The target is thioredoxin from Psittacicella: MSNFVHELKDAEFNEKVTNKDANLGLVLVDFWAHWCGPCLQLAPFVEEVAEKLQGKVTVYKYEVFPEENQEARVLHGVRNIPTILLFKDGVLVDRRVGCLESNNVEELLTFVEKHL

The starting nanobody, numbered sequentially along its chain, is: QVQLVESGGGLVQAGGSLRLSCAASGFTSSIDETHWYRQAPGKEREWVAAISSSSGRTHYADSVKGRFTISRDNAKNTVYLQMNSLKPEDTAVYYCNVFRFLSSGLNEDYWGQGTQVTVSA

Predicted complex (target, then binder):
Amino acid sequence: MSNFVHELKDAEFNEKVTNKDANLGLVLVDFWAHWCGPCLQLAPFVEEVAEKLQGKVTVYKYEVFPEENQEARVLHGVRNIPTILLFKDGVLVDRRVGCLESNNVEELLTFVEKHL
Amino acid sequence: QVQLVESGGGLVQAGGSLRLSCAASGFTSSIDETHWYRQAPGKEREWVAAISSSSGRTHYADSVKGRFTISRDNAKNTVYLQMNSLKPEDTAVYYCNVFRFLSSGLNEDYWGQGTQVTVSA
């Protein structure tokens, strides 16, 4: 179990990600599946970003295929995985599709840090 | 050959109803999701509704909730969009989209040619 990346389900999505009245700050959601090789390659970098930016960003992983996890994926137009969505105080502010091109955590850190 | 054929479009007065159909053929496996999109002239294509093949769950854009219903007839491999209480702003070409995730994380999707819906004031 990760201390820095938390599981997220549709039932919690509004409360933890999109509720504009909850002062949520910057939230990262990693849309992934266990059968998705590129998702598994990305996961260690997401974990490292979550650790390095703890206190500055809240990081979730959202498994796309369990029946209980459909609504947020559909509503936010996630059609490829891995996809990372960034929300700031409940509002979608950026998205990133696919693996890191550089195989380097700095690419993901830069993506997140521009919204801090 | 994989084909999606939309039908049921037409001209209708505001307050009226239409039922669109999306008949799928040529698929060899299950379909993950079927979506309806629409595109009005000069505007970007906009998502309308979705139905999951596995769970039957449905989802709707806010602009159509309570007026449109998406459903599926598995025996006919056909998805329907029942459109009630139509408004002039619903005027658009409606597209059927069939979508699934691949194990690579990319997607495989197919689009129909579209069917015109025109709602007169």

Every structure and outcome here is a computer prediction, and none has been measured.

Problem: The binder's S104, in CDR3, only grazes target P38 and I81. What does S104Y do?

Solution: Predicted binding is essentially unchanged, so the starting design remains the template, the best design so far and the base for each new candidate. The tyrosine rests against P38, but binder G105 loses its backbone hydrogen bond with I81. The gain and loss may cancel.

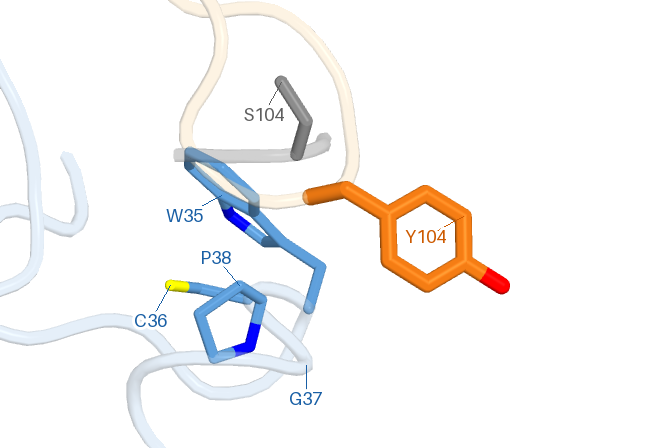
S104Y beside target W35, C36, G37 and P38, with the old side chain gray, the new one orange and target residues blue. Throughout, dashed lines are the polar contacts of just the one model drawn; the discussion ignores those that don't recur across predictions.

Problem: In CDR3, F99 lies against target R79, while S103 brushes target W35, C36 and G37. How does F99Y+S103Y fare?

Solution: It performs about as well as the template, which stays. Y99 keeps its contact with R79 and hydrogen-bonds to that residue's backbone, Y103 meets W35, and binder F101 reaches target F65. Extra contacts do not necessarily make a better prediction.

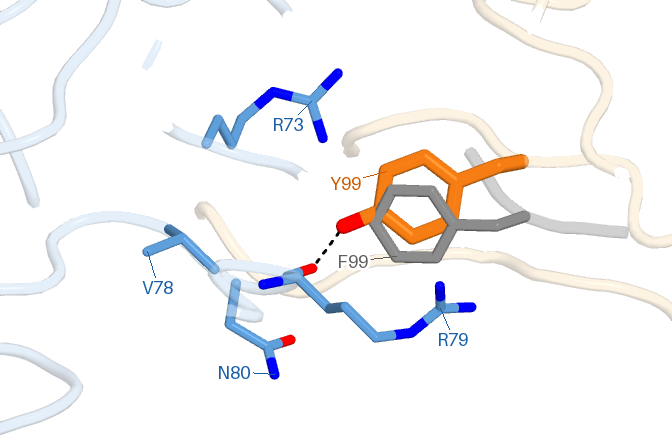
F99Y with target R73, V78, R79 and N80.

Problem: G105 in CDR3 pairs its backbone with that of target I81 through a hydrogen bond. What follows from G105T?

Solution: The predicted effect is neutral, and the change is dropped. Threonine makes no lasting contact with the target, which suggests that this backbone bond is dispensable here.

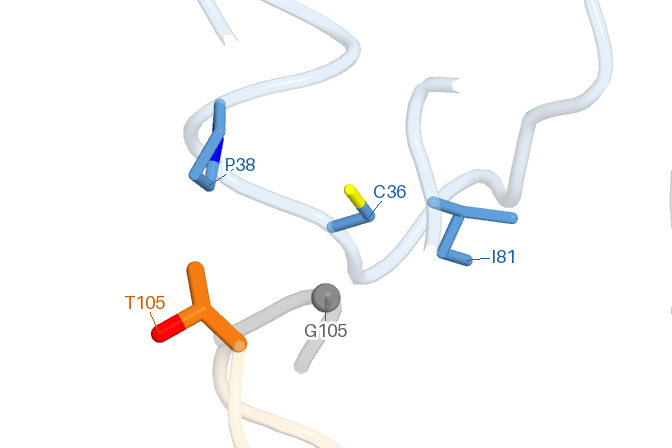
G105T near target C36, P38 and I81.

Problem: What happens when F99L replaces the CDR3 ring that lies against target R79?

Solution: The modelled interface holds level, and the template is kept. Leucine still sits against R79, although binder F101 loses contact with target N80. A smaller hydrophobic side chain seems adequate in this setting.

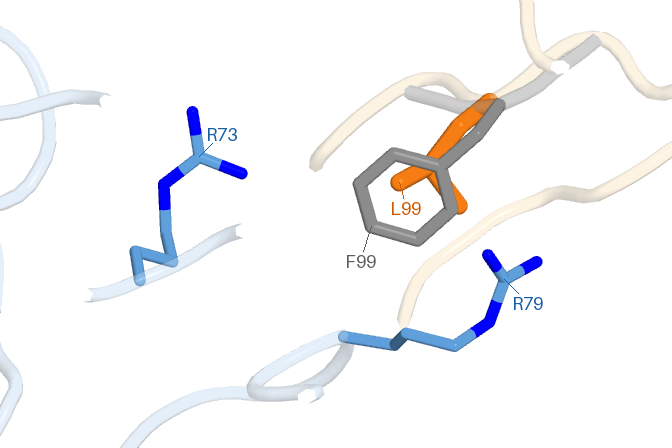
F99L alongside target R73 and R79.

Problem: H35 in CDR1 contacts target V74, and S104 in CDR3 skims target P38 and I81. What is the effect of H35V+S104L?

Solution: This candidate underperforms in silico and is discarded. It cannot be placed reliably on the target, so its contacts are unknown. Since position 104 accepts tyrosine, suspicion falls on the lost histidine, but neither change is tested alone.

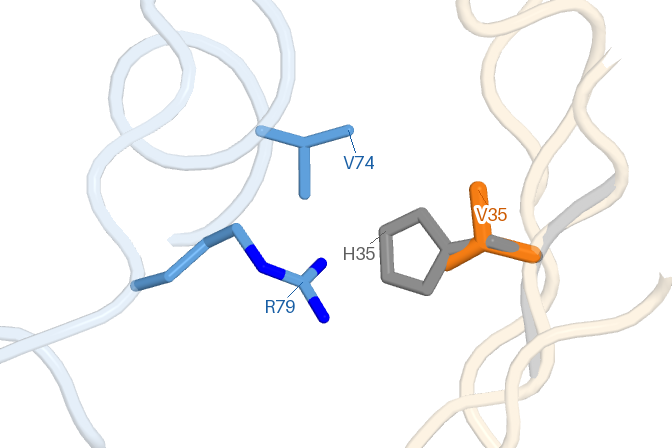
H35V overlaid on the template's pose, with target V74 and R79.

Problem: E33 in CDR1 forms a salt bridge with target R73, while binder S104 lightly touches target P38 and I81. How does E33R+S104M compare?

Solution: Predicted binding is reduced, and the template stands. No dependable pose emerges. Arginine would put a positive charge opposite R73, plausibly turning attraction into repulsion, though the methionine may also contribute.

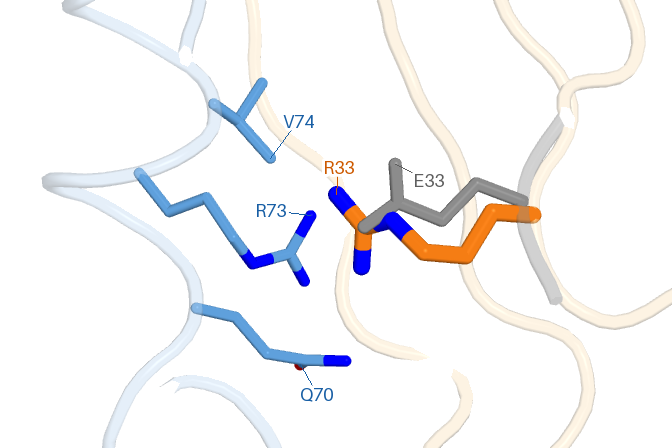
E33R overlaid on the template's pose, with target Q70, R73 and V74.

Problem: F101 in CDR3 nestles among target W35, R73, R79, N80 and I81. What does F101M bring?

Solution: The modelled interface improves, and F101M enters the template. Methionine keeps all those neighbours except R73, while binder N107 loses its hydrogen bond to the R79 backbone. A flexible hydrophobic chain may fit this patch more comfortably than a rigid ring, but the contacts alone do not explain the gain.

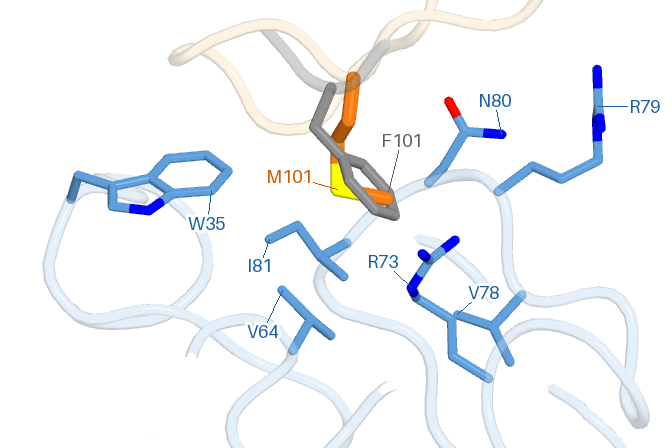
F101M among target W35, V64, R73, V78, R79, N80 and I81.

Problem: Within CDR3, F99 leans on target R79 and L102 just reaches target W35. Where does F99L+L102R lead?

Solution: The predicted effect is negative, so neither change is kept. The binding pose is uncertain. F99L alone is neutral in the starting design, which points toward the arginine, perhaps unwelcome near an already arginine-bearing surface. However, leucine might also behave differently now that the binder carries M101.

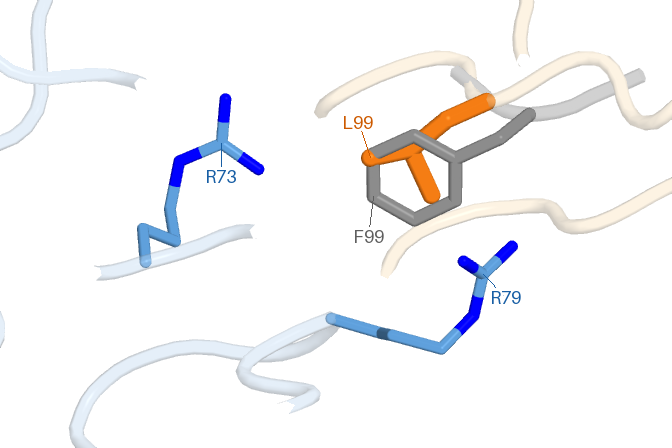
F99L shown with target R73 and R79.

Problem: S55 in CDR2 touches target E67, and F99 in CDR3 flanks target R79. What comes of S55K+F99Q?

Solution: The pair underperforms in silico and is set aside, with no trustworthy pose to inspect. Polar glutamine may cover R79 less well than phenylalanine, tyrosine or leucine. Lysine could also be too long for its site, despite the nearby negative charge.

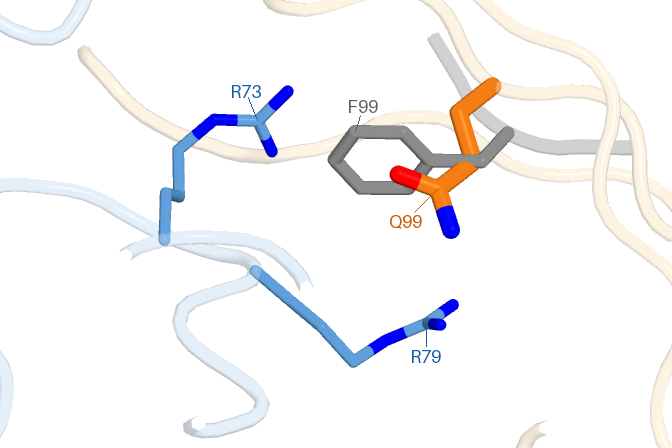
F99Q next to target R73 and R79.

Problem: E33 in CDR1 pairs with the charge of target R73, and N107 in CDR3 hydrogen-bonds to target N80. How does the interface respond to E33N+N107H?

Solution: The modelled interface deteriorates sharply, and the template is retained. The candidate has no well-defined pose. Neutral asparagine cannot form the salt bridge, and histidine may crowd N80. Both candidates that remove E33 lose ground, suggesting that its charge matters, although each carries a second change.

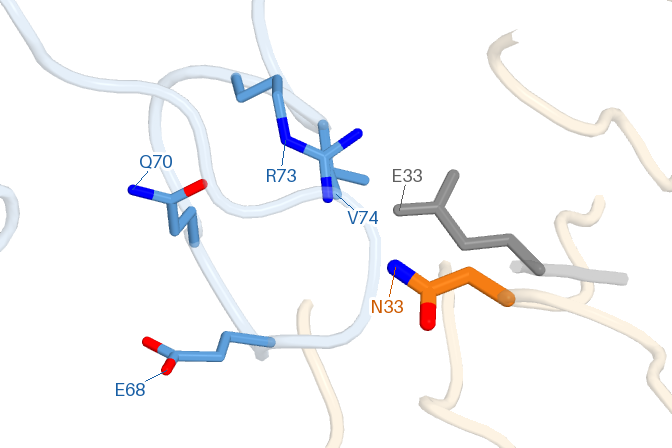
E33N with target E68, Q70, R73 and V74.

Problem: D109 in CDR3 makes a salt bridge with target R79. What does D109W do?

Solution: Predicted binding is greatly reduced, and the change is rejected. There is no reliable pose, but here a single change is responsible. Tryptophan removes the negative charge facing R79 and adds a bulky ring, and either could disrupt the site.

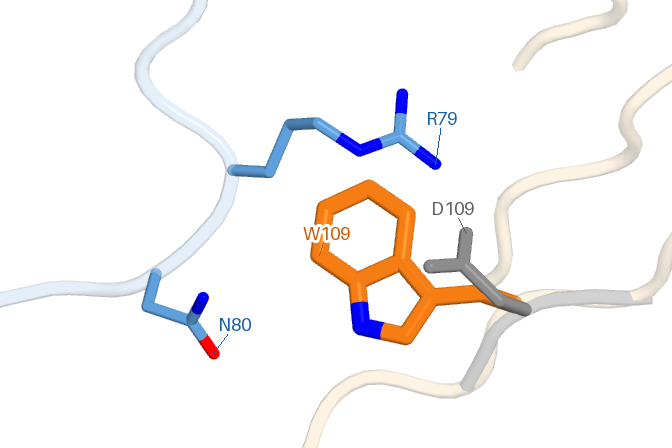
D109W overlaid on the template's pose, with target R79 and N80.

Problem: In CDR3, S103 grazes target W35 and C36, and N107 hydrogen-bonds to target N80. How does S103E+N107S perform?

Solution: It outperforms the template in silico, and both changes are carried forward. E103 remains peripheral, while S107 settles against target R79 and bonds to N80 through its own backbone. Binder D32 also gains contact with target F65. The smaller serine may let the loop sit closer, though the credit cannot be divided between the changes.

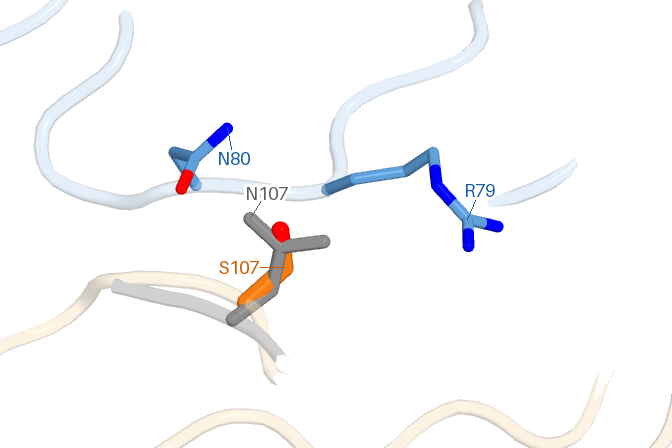
N107S beside target R79 and N80.

Problem: S52 in CDR2 hydrogen-bonds to target Q70, and D109 in CDR3 pairs with target R79. What results from S52G+D109E?

Solution: Predicted binding is improved, making this candidate the template. E109 keeps the salt bridge, and G52 only brushes target N69. Nearby contacts rearrange: binder E33 and the backbone of binder D32 now hydrogen-bond to N69. Meanwhile, binder D32, W47 and R57 give up contacts with target F65, V74 and E67, respectively. Glycine may make room for the loop bearing N69, or the longer glutamate may reach R79 more easily.

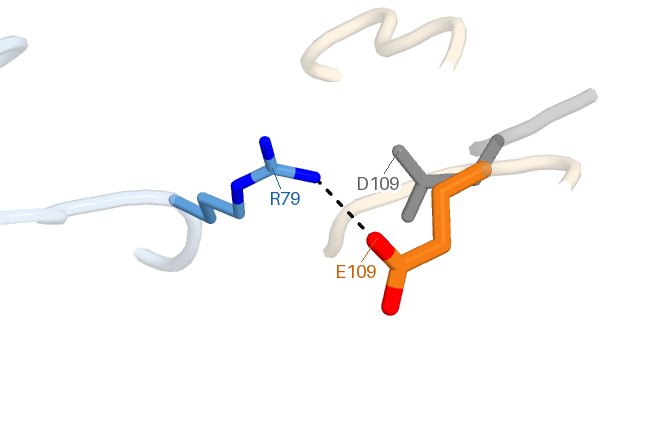
D109E facing target R79.

Problem: The backbone of D32 in CDR1 bonds to target N69, while L106 in CDR3 skims target R79 and N80. What is the effect of D32K+L106T?

Solution: Predicted binding is about the same, and the template stays. K32 has only a faint contact with N69, as does T106 with N80. Binder E33 and S107 no longer lie snugly against N69 and R79, respectively. The contacts do not reveal why these losses cost so little.

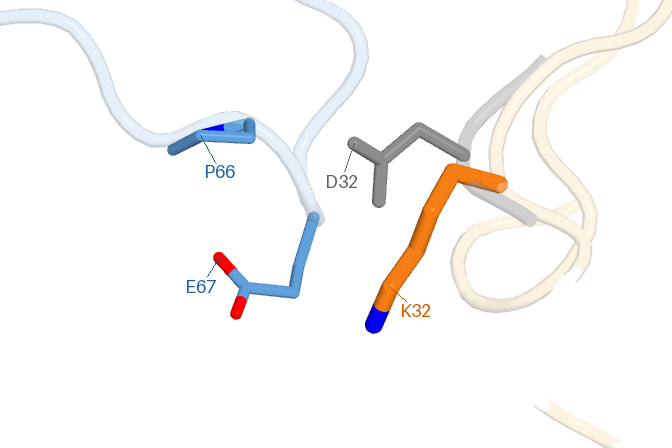
D32K near target P66 and E67.

Problem: What does L106T do alone, at the fringe of target R79 and N80?

Solution: The predicted effect is negligible, so leucine remains. Threonine touches the same two residues just as lightly, suggesting that this side chain contributes little directly.

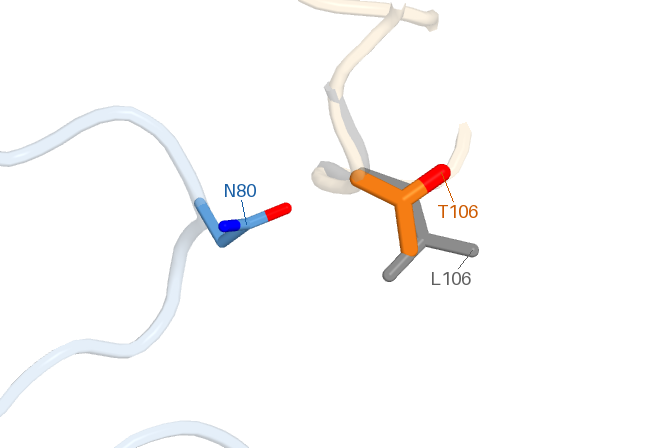
L106T with target N80.

Problem: And what does D32K do alone, where the binder's backbone bonds to target N69?

Solution: It underperforms heavily in silico and is discarded. K32 has no stable target contact, and binder E33 and S55 both lose their hydrogen bonds to N69, although binder W47 regains target V74. Those two bonds are not lost in D32K+L106T, which may account for the difference. Why a change at binder position 106 would protect them is unclear.

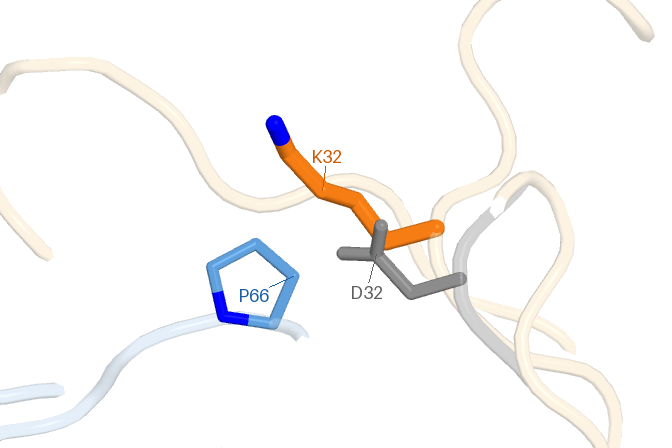
D32K beside target P66.

Problem: In CDR2, S53 lightly touches target N69, and R57 hydrogen-bonds to the backbone of target E68. How does S53R+R57K fare?

Solution: The modelled interface is about as good as before, and the template is kept. R53 stays marginal, and K57 makes the same backbone bond. Either long, basic side chain appears able to serve as the donor at position 57.

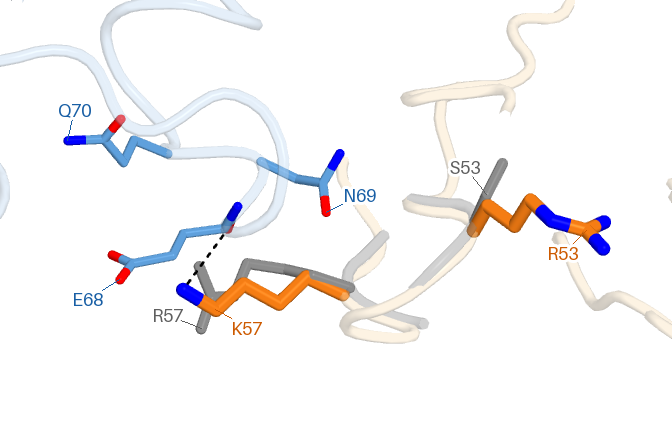
S53R+R57K with target E68, N69 and Q70.

Problem: In CDR3, L106 grazes target R79 and N80, while S107 rests on R79 and bonds to N80 through both backbone and side chain. What follows from L106F+S107D?

Solution: Predicted binding is effectively unchanged, and neither change is adopted. F106 stays at the fringe. D107 preserves the serine's contacts and fits more closely against N80, but the binder's framework Y37 loses its hydrogen bond to R79, perhaps offsetting any gain.

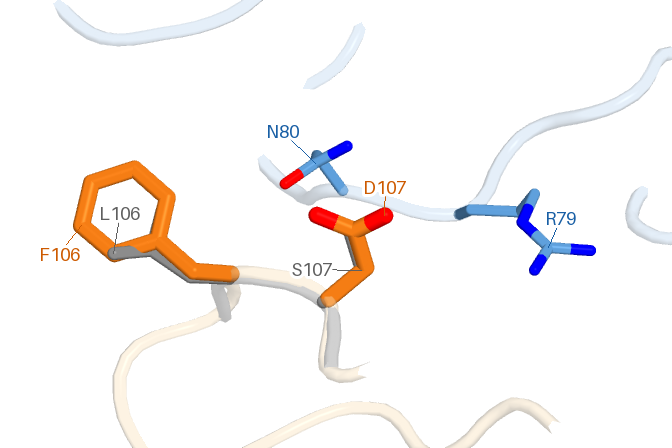
L106F+S107D alongside target R79 and N80.

The best design overall carries S52G+F101M+S103E+N107S+D109E. It far outperforms the starting nanobody in silico, and its interface is predicted with confidence: QVQLVESGGGLVQAGGSLRLSCAASGFTSSIDETHWYRQAPGKEREWVAAIGSSSGRTHYADSVKGRFTISRDNAKNTVYLQMNSLKPEDTAVYYCNVFRMLESGLSEEYWGQGTQVTVSA

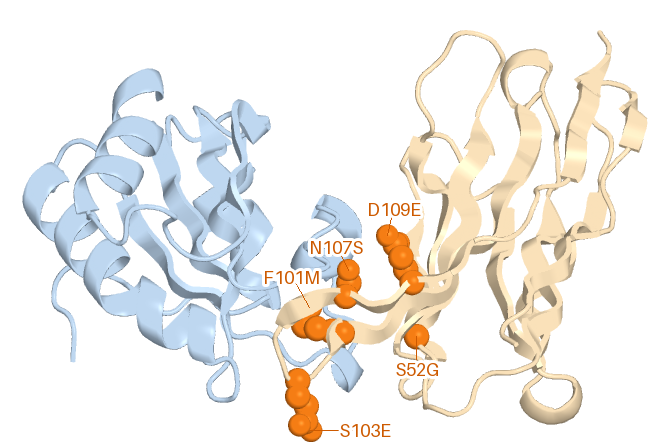
The final complex, with the target pale blue, the binder pale orange and side chains that differ from the start as orange spheres.

The predictions favor a binder that surrounds target R79. An acidic side chain at binder position 109 supplies the salt bridge, binder H35, Y37 and N97 add hydrogen bonds, and F99 and S107 sit alongside. Tyrosine and leucine also serve at 99 in the starting design, while serine or aspartate at 107 can hold target N80. At binder position 101, methionine is preferred to phenylalanine, and it ends up against target W35, V64, P66, R79 and I81.

The other modelled anchor is binder E33, whose negative charge meets target R73. It also joins binder D32, S55 and H59 in hydrogen-bonding to target N69, with glycine at 52 close by and arginine or lysine at 57 reaching the backbone of target E68.

The predictions argue against tryptophan at binder position 109 and against D32K on its own. More tentatively, because the evidence comes from paired changes, they discourage removing the acid at 33, replacing H35 with valine, or placing glutamine at 99 or arginine at 102. Larger hydrophobic side chains at the peripheral positions 103, 104 and 106 bring no predicted benefit in the candidates tried.